# Designing a two-helix minibinder against a class IV adenylate cyclase: what each substitution did

The target is a class IV adenylate cyclase from Methanomicrobiales, a member of an enzyme family that makes cyclic AMP from ATP. The binder is a 63-residue minibinder made of two helices joined by a short loop. Everything here, structures and outcomes alike, was computed rather than measured: the verdicts are a model's predictions of binding, and no experiment stands behind them.

Target sequence: MLEIEIKVRVSNIEEIKANIMKIGGRHSETVTEEDMYYNAPHRDFGITDEALRVRSAGGKTILTYKGPKNTLKGSKIREEHNLHLDDAKTFDTILKNLGFREVARVRKLREYYTYQDFSIALDNVEELGEFVEIELITENNAELAATRVDTLAEKLGVNGERLSISYLELLLSTH

Starting design: NIKKILNAIINILDDILHILVLRRRRRRANGEPSEDDKIDVKIGEIIATIIEMIRAILDILDQ

Predicted structure:
């Protein structure tokens, strides 16, 4: 599976929401996501392009590890592992006893929409502002999927600079 | 009439797409990805193609 995704900073998110509804997009859920990111004591995840995150959202707590972005097979692939946690506080205590440290907290209000096979997220990210993410997943035709994403972005008025970096990376770059 | 029938079919297909996208998102959010995610993506691409074909027919009927 190939994921085609754009992330764009916007200043007009309510207008974009109205455009989504106008074309027949559907609201699916609104969730507050609170992400605590950690760094290891023996390597710097900012240098190795790794991520370790505990996300609290919708009454659930999920631990996520993301490996470095890799192009060895002609596409961008990264290892991802997710684990449900019953107790984020105990997990935080365990990591800190092992020498892991908190790097940053990213908190956002995310409104999810669907349109056809697209997933659209409207984000209000604390300290960073408003963003739109448009995602399409394809098995075989990344060029067609990218064209479809571009067409939808134009239709919605999502025309700004496309960011290649995460909200964590953005937050760290402003400090 | 035929235009109403075609729009109703699009609405049904769009409901299916909505379910497939939500199901994949929920599996990811719960840390439970599935091999069926690839199948769901293929089904979604087929359905999206069918919707675009029906829309092209509707455009012809509007001429």

## The site and the starting design

The site is mostly strand surface with a few loop residues at its edges. It mixes acids (Glu3, Glu135, Glu139), bases (Arg26, Lys60, Arg148) and less polar patches around Met1, Tyr112 and Ile137.

In the starting model, helix 1 of the binder crossed this surface with Asp14 and Asp15 paired to the target's Arg26, Arg25 near Tyr112, Arg28 bridging Glu3 and Glu135, and Asn30 at Lys60. Helix 2 set Lys38 and Val41 against Met1, and Glu45 against Thr138. Each candidate below was built on the running best at that point.

## Helix 2 beside Asp117

The first candidate carried one substitution, A48V, in the middle of helix 2. Ala48 only grazed the target's Asp117 and Arg148. With valine there, the candidate was more likely to bind, by the model, and it became the running best. Val48 rested properly on Asp117, and the binder's Arg24 now formed a salt bridge with the target's Glu135. The larger side chain probably helped by filling space that alanine left open.

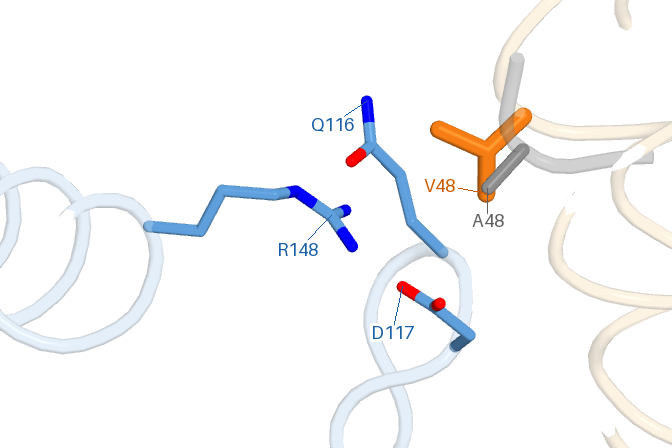
Close-up of A48V, with the old side chain in gray, the new one in orange, and the target's Gln116, Asp117 and Arg148 in blue. These views use one predicted model apiece and draw its polar contacts as dashes; only those that persist from model to model count as bonds in the text.

The next candidate combined L17T, R24S and A29I, all on helix 1. Leu17 lay against the target's Gln116, Arg24 paired with Glu135 and covered Ile137, and Ala29 sat just within reach of Ile62. This candidate was less likely to bind, by the model, so the running best stayed. Thr17 hydrogen-bonded to the backbone of Gln116 and Ile29 covered Ile62, but Ser24 had lost the salt bridge. A short, uncharged serine cannot replace that charge, which may be part of the reason, though the three changes were not separated.

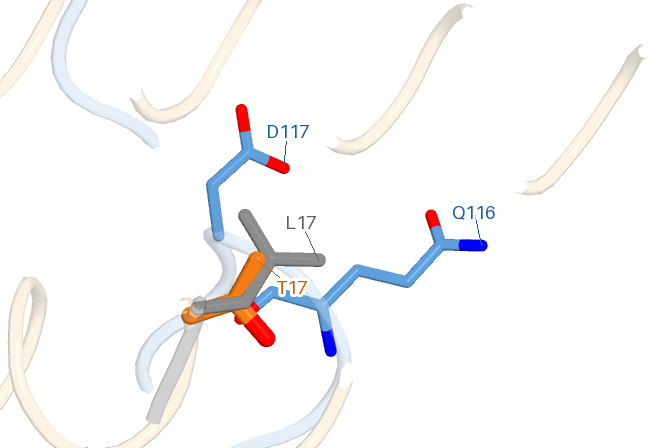
Close-up of L17T beside the target's Gln116 and Asp117.

## The loop and the arginine face of helix 1

P33E came alone, in the loop between the helices, where Pro33 touched nothing on the target. By the model, the candidate was neither more nor less likely to bind, and the running best was kept. Glu33 made no contact either. The salt bridge from the binder's Arg24 to Glu135 was missing from this model, and the contacts do not explain why that cost so little.

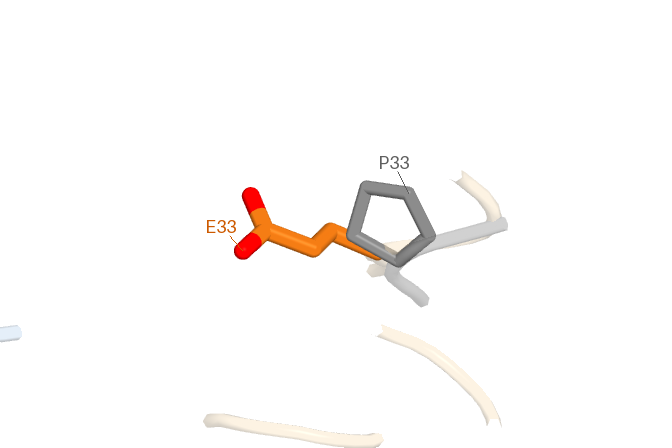
Close-up of P33E in the loop, with no target residue close enough to be drawn.

Three tyrosines came next: R25Y, N30Y and E45Y. Arg25 hydrogen-bonded to the target's Ser28 and lay on Tyr112, Asn30 hydrogen-bonded to Lys60, and Glu45 hydrogen-bonded to Thr138 and to the backbone of Glu139. The model made this candidate far less likely to bind, and it was dropped. Tyr25 still stacked against Tyr112 and Tyr30 moved onto Ile62, but Tyr45 hardly met the target. The likely trouble is that the aromatic rings did not restore the polar contacts they displaced; which one mattered most cannot be told.

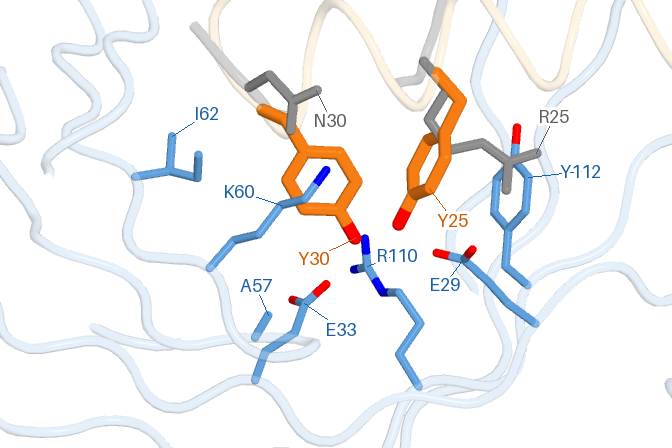
Close-up of R25Y and N30Y, with the target's Lys60, Ile62 and Tyr112 among the residues drawn.

Another candidate joined N11Q, L17E and R55Y. Asn11 merely brushed the target's Arg26, Leu17 rested on Gln116, and Arg55 had no steady contact. The result was less likely to bind, by the model, and the running best held. Glu17 reached both Gln116 and Asp117, placing an acid close to an acid, and that repulsion is a plausible cause. Gln11 and Tyr55 added nothing visible.

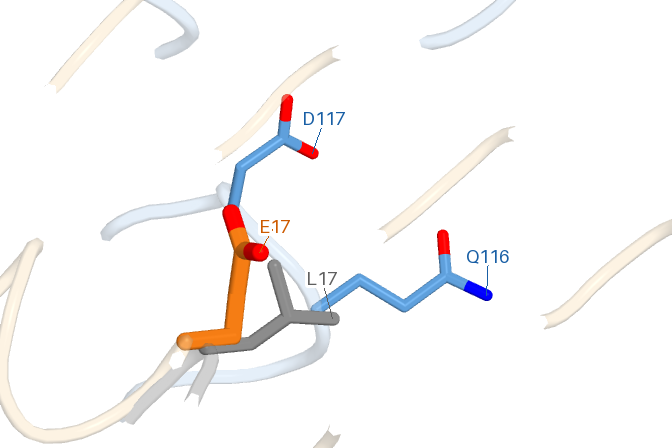
Close-up of L17E beside the target's Gln116 and Asp117.

N11K then tested position 11 alone, again starting from an asparagine that only skimmed Arg26. In the model's view this left binding about as likely as before, and the substitution was not carried forward. Lys11 had no steady contact with the target. Small shifts elsewhere, such as a new salt bridge from the binder's Arg28 to the target's Glu80, came with no clear net effect.

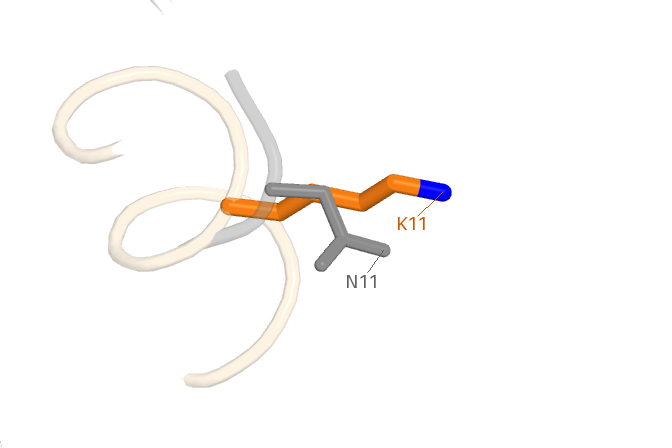
Close-up of N11K on helix 1, with no target residue close enough to be drawn.

R24Y, R28A and R55Y were introduced together. Arg24 paired with the target's Glu135 and covered Ile137, Arg28 bridged Glu3 and Glu135, and Arg55 was idle. This candidate was far less likely to bind, by the model, and was set aside. The model could not place it on the target with confidence, so there are no new contacts to read. Removing two positive charges that faced acids is a reasonable suspect.

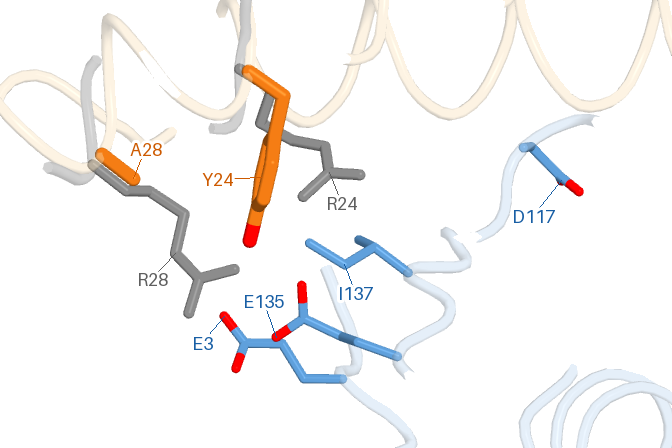
Close-up of R24Y and R28A, laid onto the earlier design's pose, near the target's Glu3, Asp117, Glu135 and Ile137.

## Between Tyr112 and Thr138

This candidate held D14Q, R25E and E45R. Asp14 was only just in reach of the target's Arg26, Arg25 hydrogen-bonded to Ser28 and lay on Tyr112, and Glu45 hydrogen-bonded to Thr138 and the backbone of Glu139. It came out less likely to bind, by the model, leaving the running best in place. Glu25 actually made hydrogen bonds to both Ser28 and Ser119. Arg45, however, sat near the target's Arg148, and like charges there may have hurt.

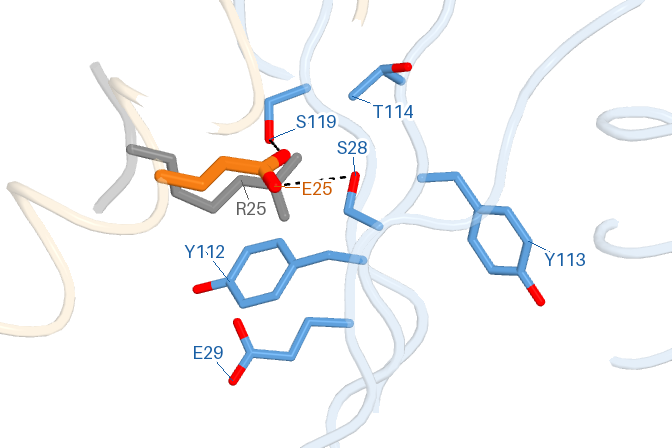
Close-up of R25E, with the target's Ser28, Tyr112 and Ser119 among the residues drawn.

R25W, K38M and E45L replaced three charged residues at once. Arg25 and Glu45 had the contacts just described, while Lys38 lay across the target's Met1 and Glu139. The model rated the candidate far less likely to bind, and nothing was kept. It gave no trustworthy placement, so the contacts cannot say which change did the harm. The loss of polar partners for Ser28 and Thr138 is one possibility.

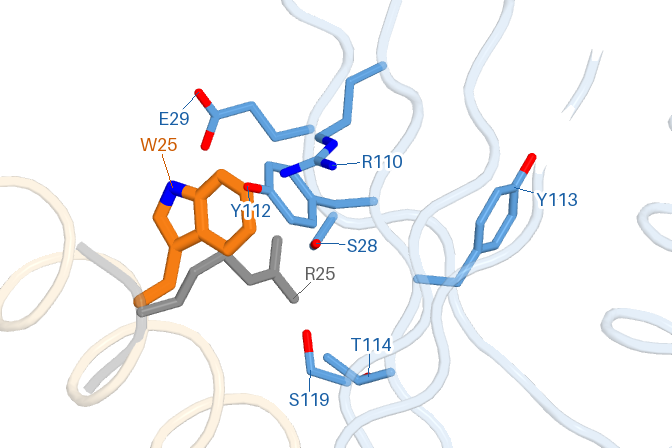
Close-up of R25W, laid onto the earlier design's pose, with the target's Ser28, Tyr112 and Ser119 among the residues drawn.

The following candidate had D14Y, R25K and R28E. Asp14 grazed Arg26, Arg25 served Ser28 and Tyr112, and Arg28 held its salt bridges to the target's Glu3 and Glu135. It was far less likely to bind, by the model, and was not kept. Tyr14 rested on Gln116 and Lys25 paired with Glu135, but Glu28 now faced Glu135 with the same charge. That reversal is the most obvious liability, although it was not tested alone.

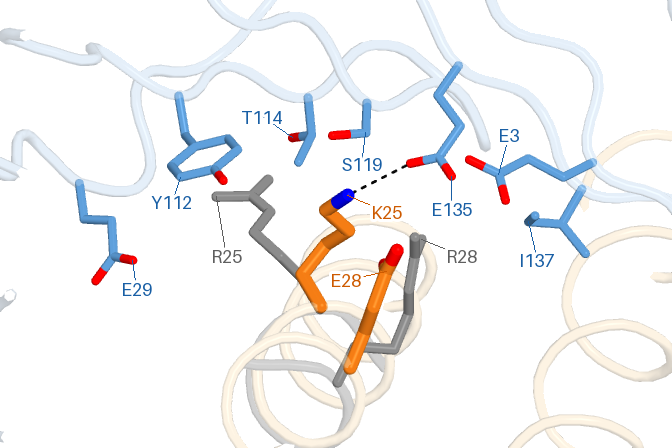
Close-up of R25K and R28E, with the target's Glu3, Tyr112 and Glu135 among the residues drawn.

R25I, K38R and K42R came as a set. Arg25 had its hydrogen bond to Ser28 and its place on Tyr112, Lys38 lay on Met1 and Glu139, and Lys42 lay on Glu139. This candidate was more likely to bind, by the model, and all three substitutions were carried forward. Ile25 kept the contact with Tyr112 without the hydrogen bond, and Arg38 added a salt bridge to Glu139, while Arg42 touched that residue only lightly. Opposite charges at position 38 may have helped, but the credit cannot be divided.

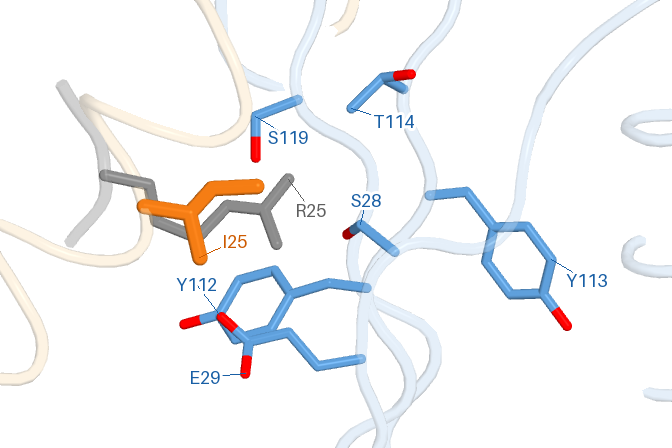
Close-up of R25I, with the target's Ser28, Tyr112 and Ser119 among the residues drawn.

## The acidic edge and Met1

R24K, R28K and R38L were then combined. Arg24 paired with the target's Glu135, Arg28 with Glu3 and Glu135, and Arg38 with Glu139. The outcome was a candidate less likely to bind, by the model, so the arginines stayed. Lys24 kept its contacts, Lys28 kept Glu135 but lost Glu3, and Leu38 still covered Met1 and Glu139 without a charge to offer. Fewer salt bridges at these positions probably contributed, even though the binder's Arg42 picked up one with Glu139.

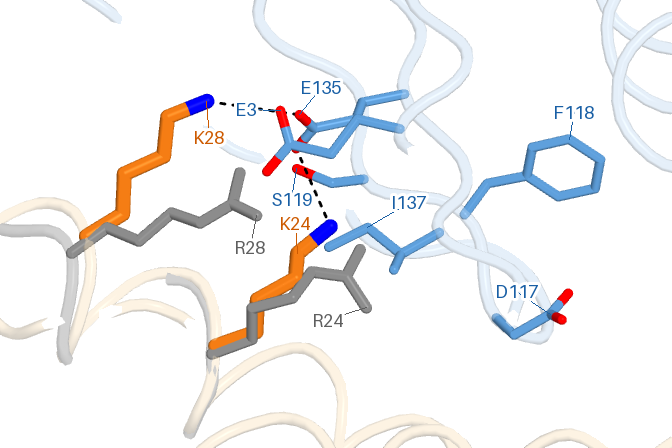
Close-up of R24K and R28K, with the target's Glu3, Glu135 and Ile137 among the residues drawn.

Another trio was I25A, R28L and V41E. Ile25 lay on Tyr112, Arg28 bridged Glu3 and Glu135, and Val41 nestled among the target's Met1, Ile137 and Thr138. The candidate was far less likely to bind, by the model, and the running best was unchanged. No reliable placement emerged. Putting a charge where Val41 met Met1 and Ile137, and removing one opposite two acids, are both plausible causes.

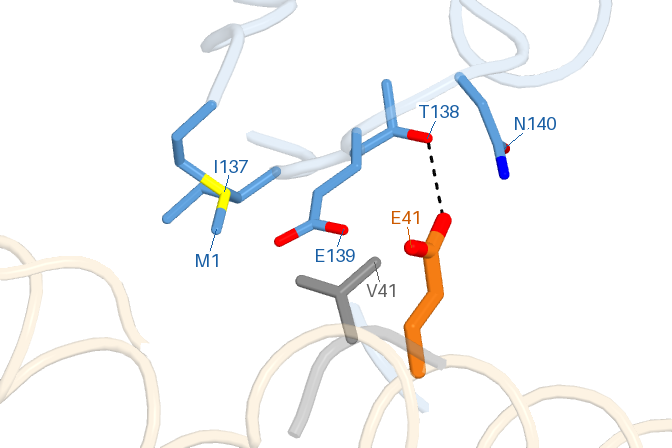
Close-up of V41E beside the target's Met1, Ile137, Thr138, Glu139 and Asn140.

## The end of helix 1, by Lys60

K4E, L22V and N30D all fell on helix 1. Lys4 touched nothing, Leu22 skimmed Ser28, Glu29 and Thr114, and Asn30 hydrogen-bonded to the target's Lys60 while its backbone hydrogen-bonded to His84. The candidate was more likely to bind, by the model, and became the running best with all three changes. Asp30 formed a salt bridge with Lys60 and kept the backbone link to His84. An acid facing a lysine is the likeliest benefit, but K4E and L22V came along and cannot be ruled out.

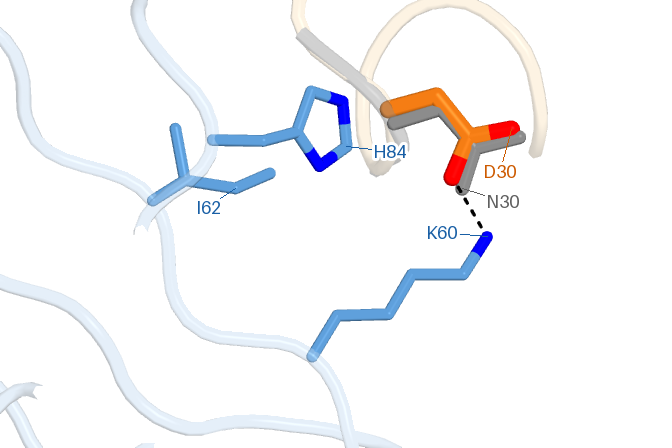
Close-up of N30D beside the target's Lys60, Ile62 and His84.

## From Arg26 across to Met1

D14N, D36E and M53I followed. In this running best Asp14 formed a salt bridge with the target's Arg26, while Asp36 and Met53 had no steady contact. The model saw no real change in how likely the candidate was to bind, and the running best stayed. Asn14 only lightly met Arg26 and Gln116. Asp15 is a neighboring acid that also pairs with Arg26, which may explain why the loss was tolerated.

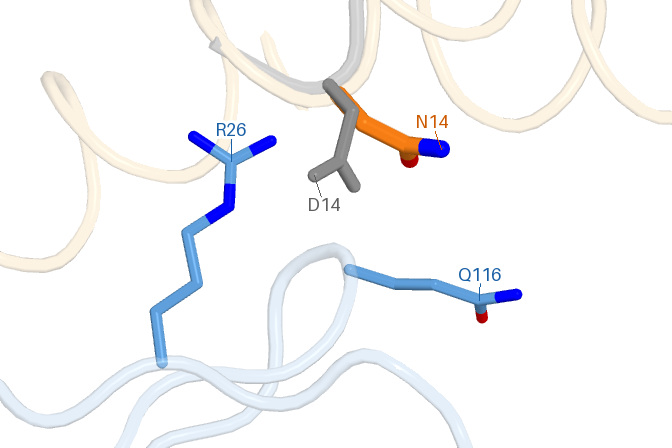
Close-up of D14N beside the target's Arg26 and Gln116, from the candidate that also carried D36E and M53I.

D14N returned with P33E and G44A. Asp14 again gave up its salt bridge to Arg26, and neither Pro33 nor Gly44 had a steady contact. This candidate was about as likely to bind as the running best, by the model, and was not adopted. Asn14 behaved as before, Glu33 stayed clear of the target, and Ala44 just reached Asp117. The salt bridge between the binder's Arg24 and Glu135 was absent too, again with little apparent cost.

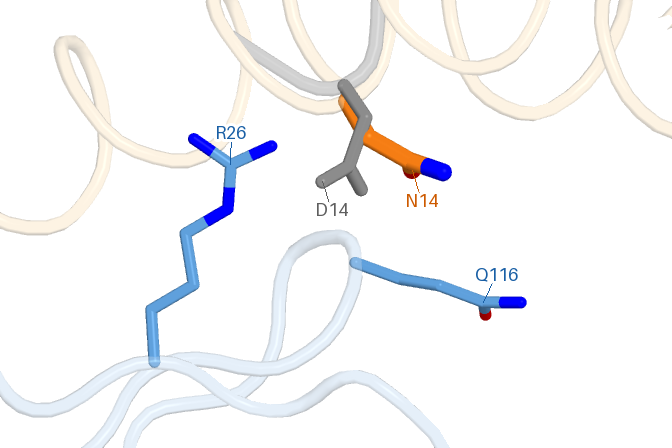
Close-up of D14N beside the target's Arg26 and Gln116, from the candidate that also carried P33E and G44A.

L17Q, R28Y and E45Y were grouped next. Leu17 rested on Gln116, Arg28 bridged Glu3 and Glu135, and Glu45 hydrogen-bonded to Thr138 and the backbone of Glu139. The model found this candidate far less likely to bind, and it was discarded. Gln17 touched Gln116 and Asp117, but Tyr28 had no steady contact and Tyr45 only neared Leu144. Tyrosine carries no positive charge for the two acids, which probably mattered.

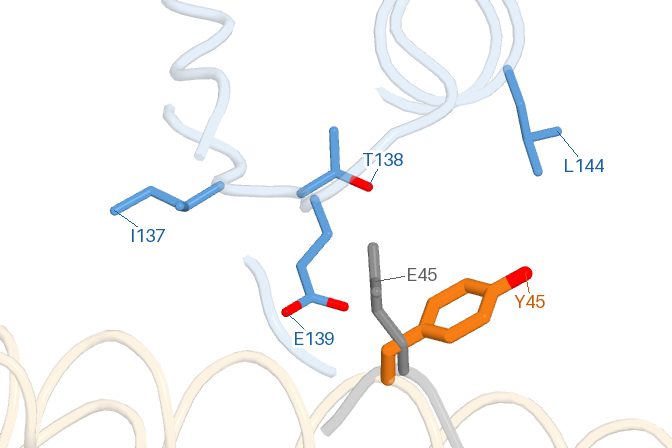
Close-up of E45Y beside the target's Ile137, Thr138, Glu139 and Leu144.

A8K, D37Y and G44A made up another candidate. Ala8 and Gly44 had no steady contact, and Asp37 was only marginally in touch with the target's Met1. Binding was no more and no less likely, by the model, and the running best remained. Tyr37 settled on Met1 and Ala44 just met Asp117, yet the Arg24 salt bridge to Glu135 was lost. The contacts do not show whether these effects offset each other.

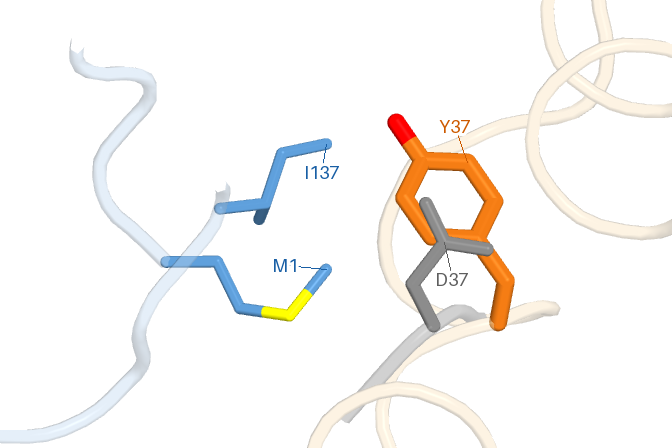
Close-up of D37Y beside the target's Met1 and Ile137.

The overall best was therefore the candidate that introduced K4E, L22V and N30D on top of A48V, R25I, K38R and K42R. It was far more likely to bind than the starting design, by the model, and its predicted interface was confident.

Final design: NIKEILNAIINILDDILHILVVRRIRRRADGEPSEDDRIDVRIGEIIVTIIEMIRAILDILDQ

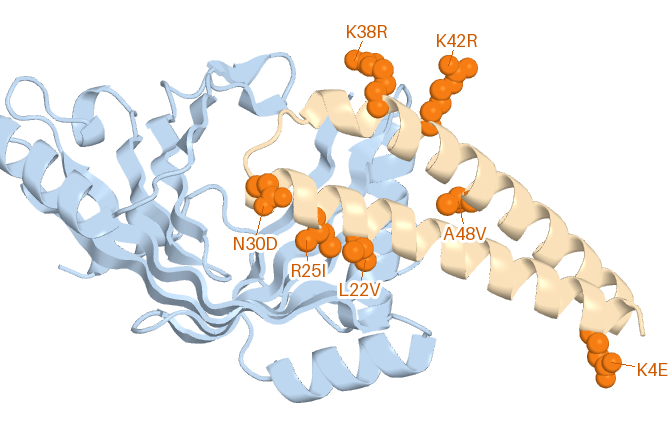
The whole final complex, with the target in pale blue, the binder in pale orange, and the side chains that differ from the start as orange spheres.

## What this target wants from a binder

The predictions favor a positive charge facing the target's acidic edge. Arg28, opposite Glu3 and Glu135, was replaced by alanine, glutamate, lysine, leucine and tyrosine, and every one of those candidates fell behind, though always with other changes aboard. Arg24 also looks worth keeping, with less certainty: its replacements all came in weaker candidates, yet its salt bridge to Glu135 vanished from several models that held level. At position 38, arginine suits Met1 and Glu139, while leucine and methionine appeared only in losing sets.

At the other end of helix 1, the predictions favor an acid at position 30 for Lys60. Asp14 is more negotiable, since asparagine twice held level with Asp15 still present.

Some positions want a less polar side chain. Valine at 48 is the clearest case, because it was tested alone. Isoleucine at 25 suits Tyr112, and Val41 suits Met1 and Ile137, but both rest on combined changes. Leu17 is best left alone on present evidence, and an acid there risks repulsion from Asp117.

Glu45 should keep its hydrogen bonds to Thr138 and the Glu139 backbone; tyrosine, arginine and leucine all arrived in weaker candidates. Above all, avoid placing like charges together, and don't expect large aromatics to stand in for polar contacts. Changes away from the surface, such as P33E, offered little by the model.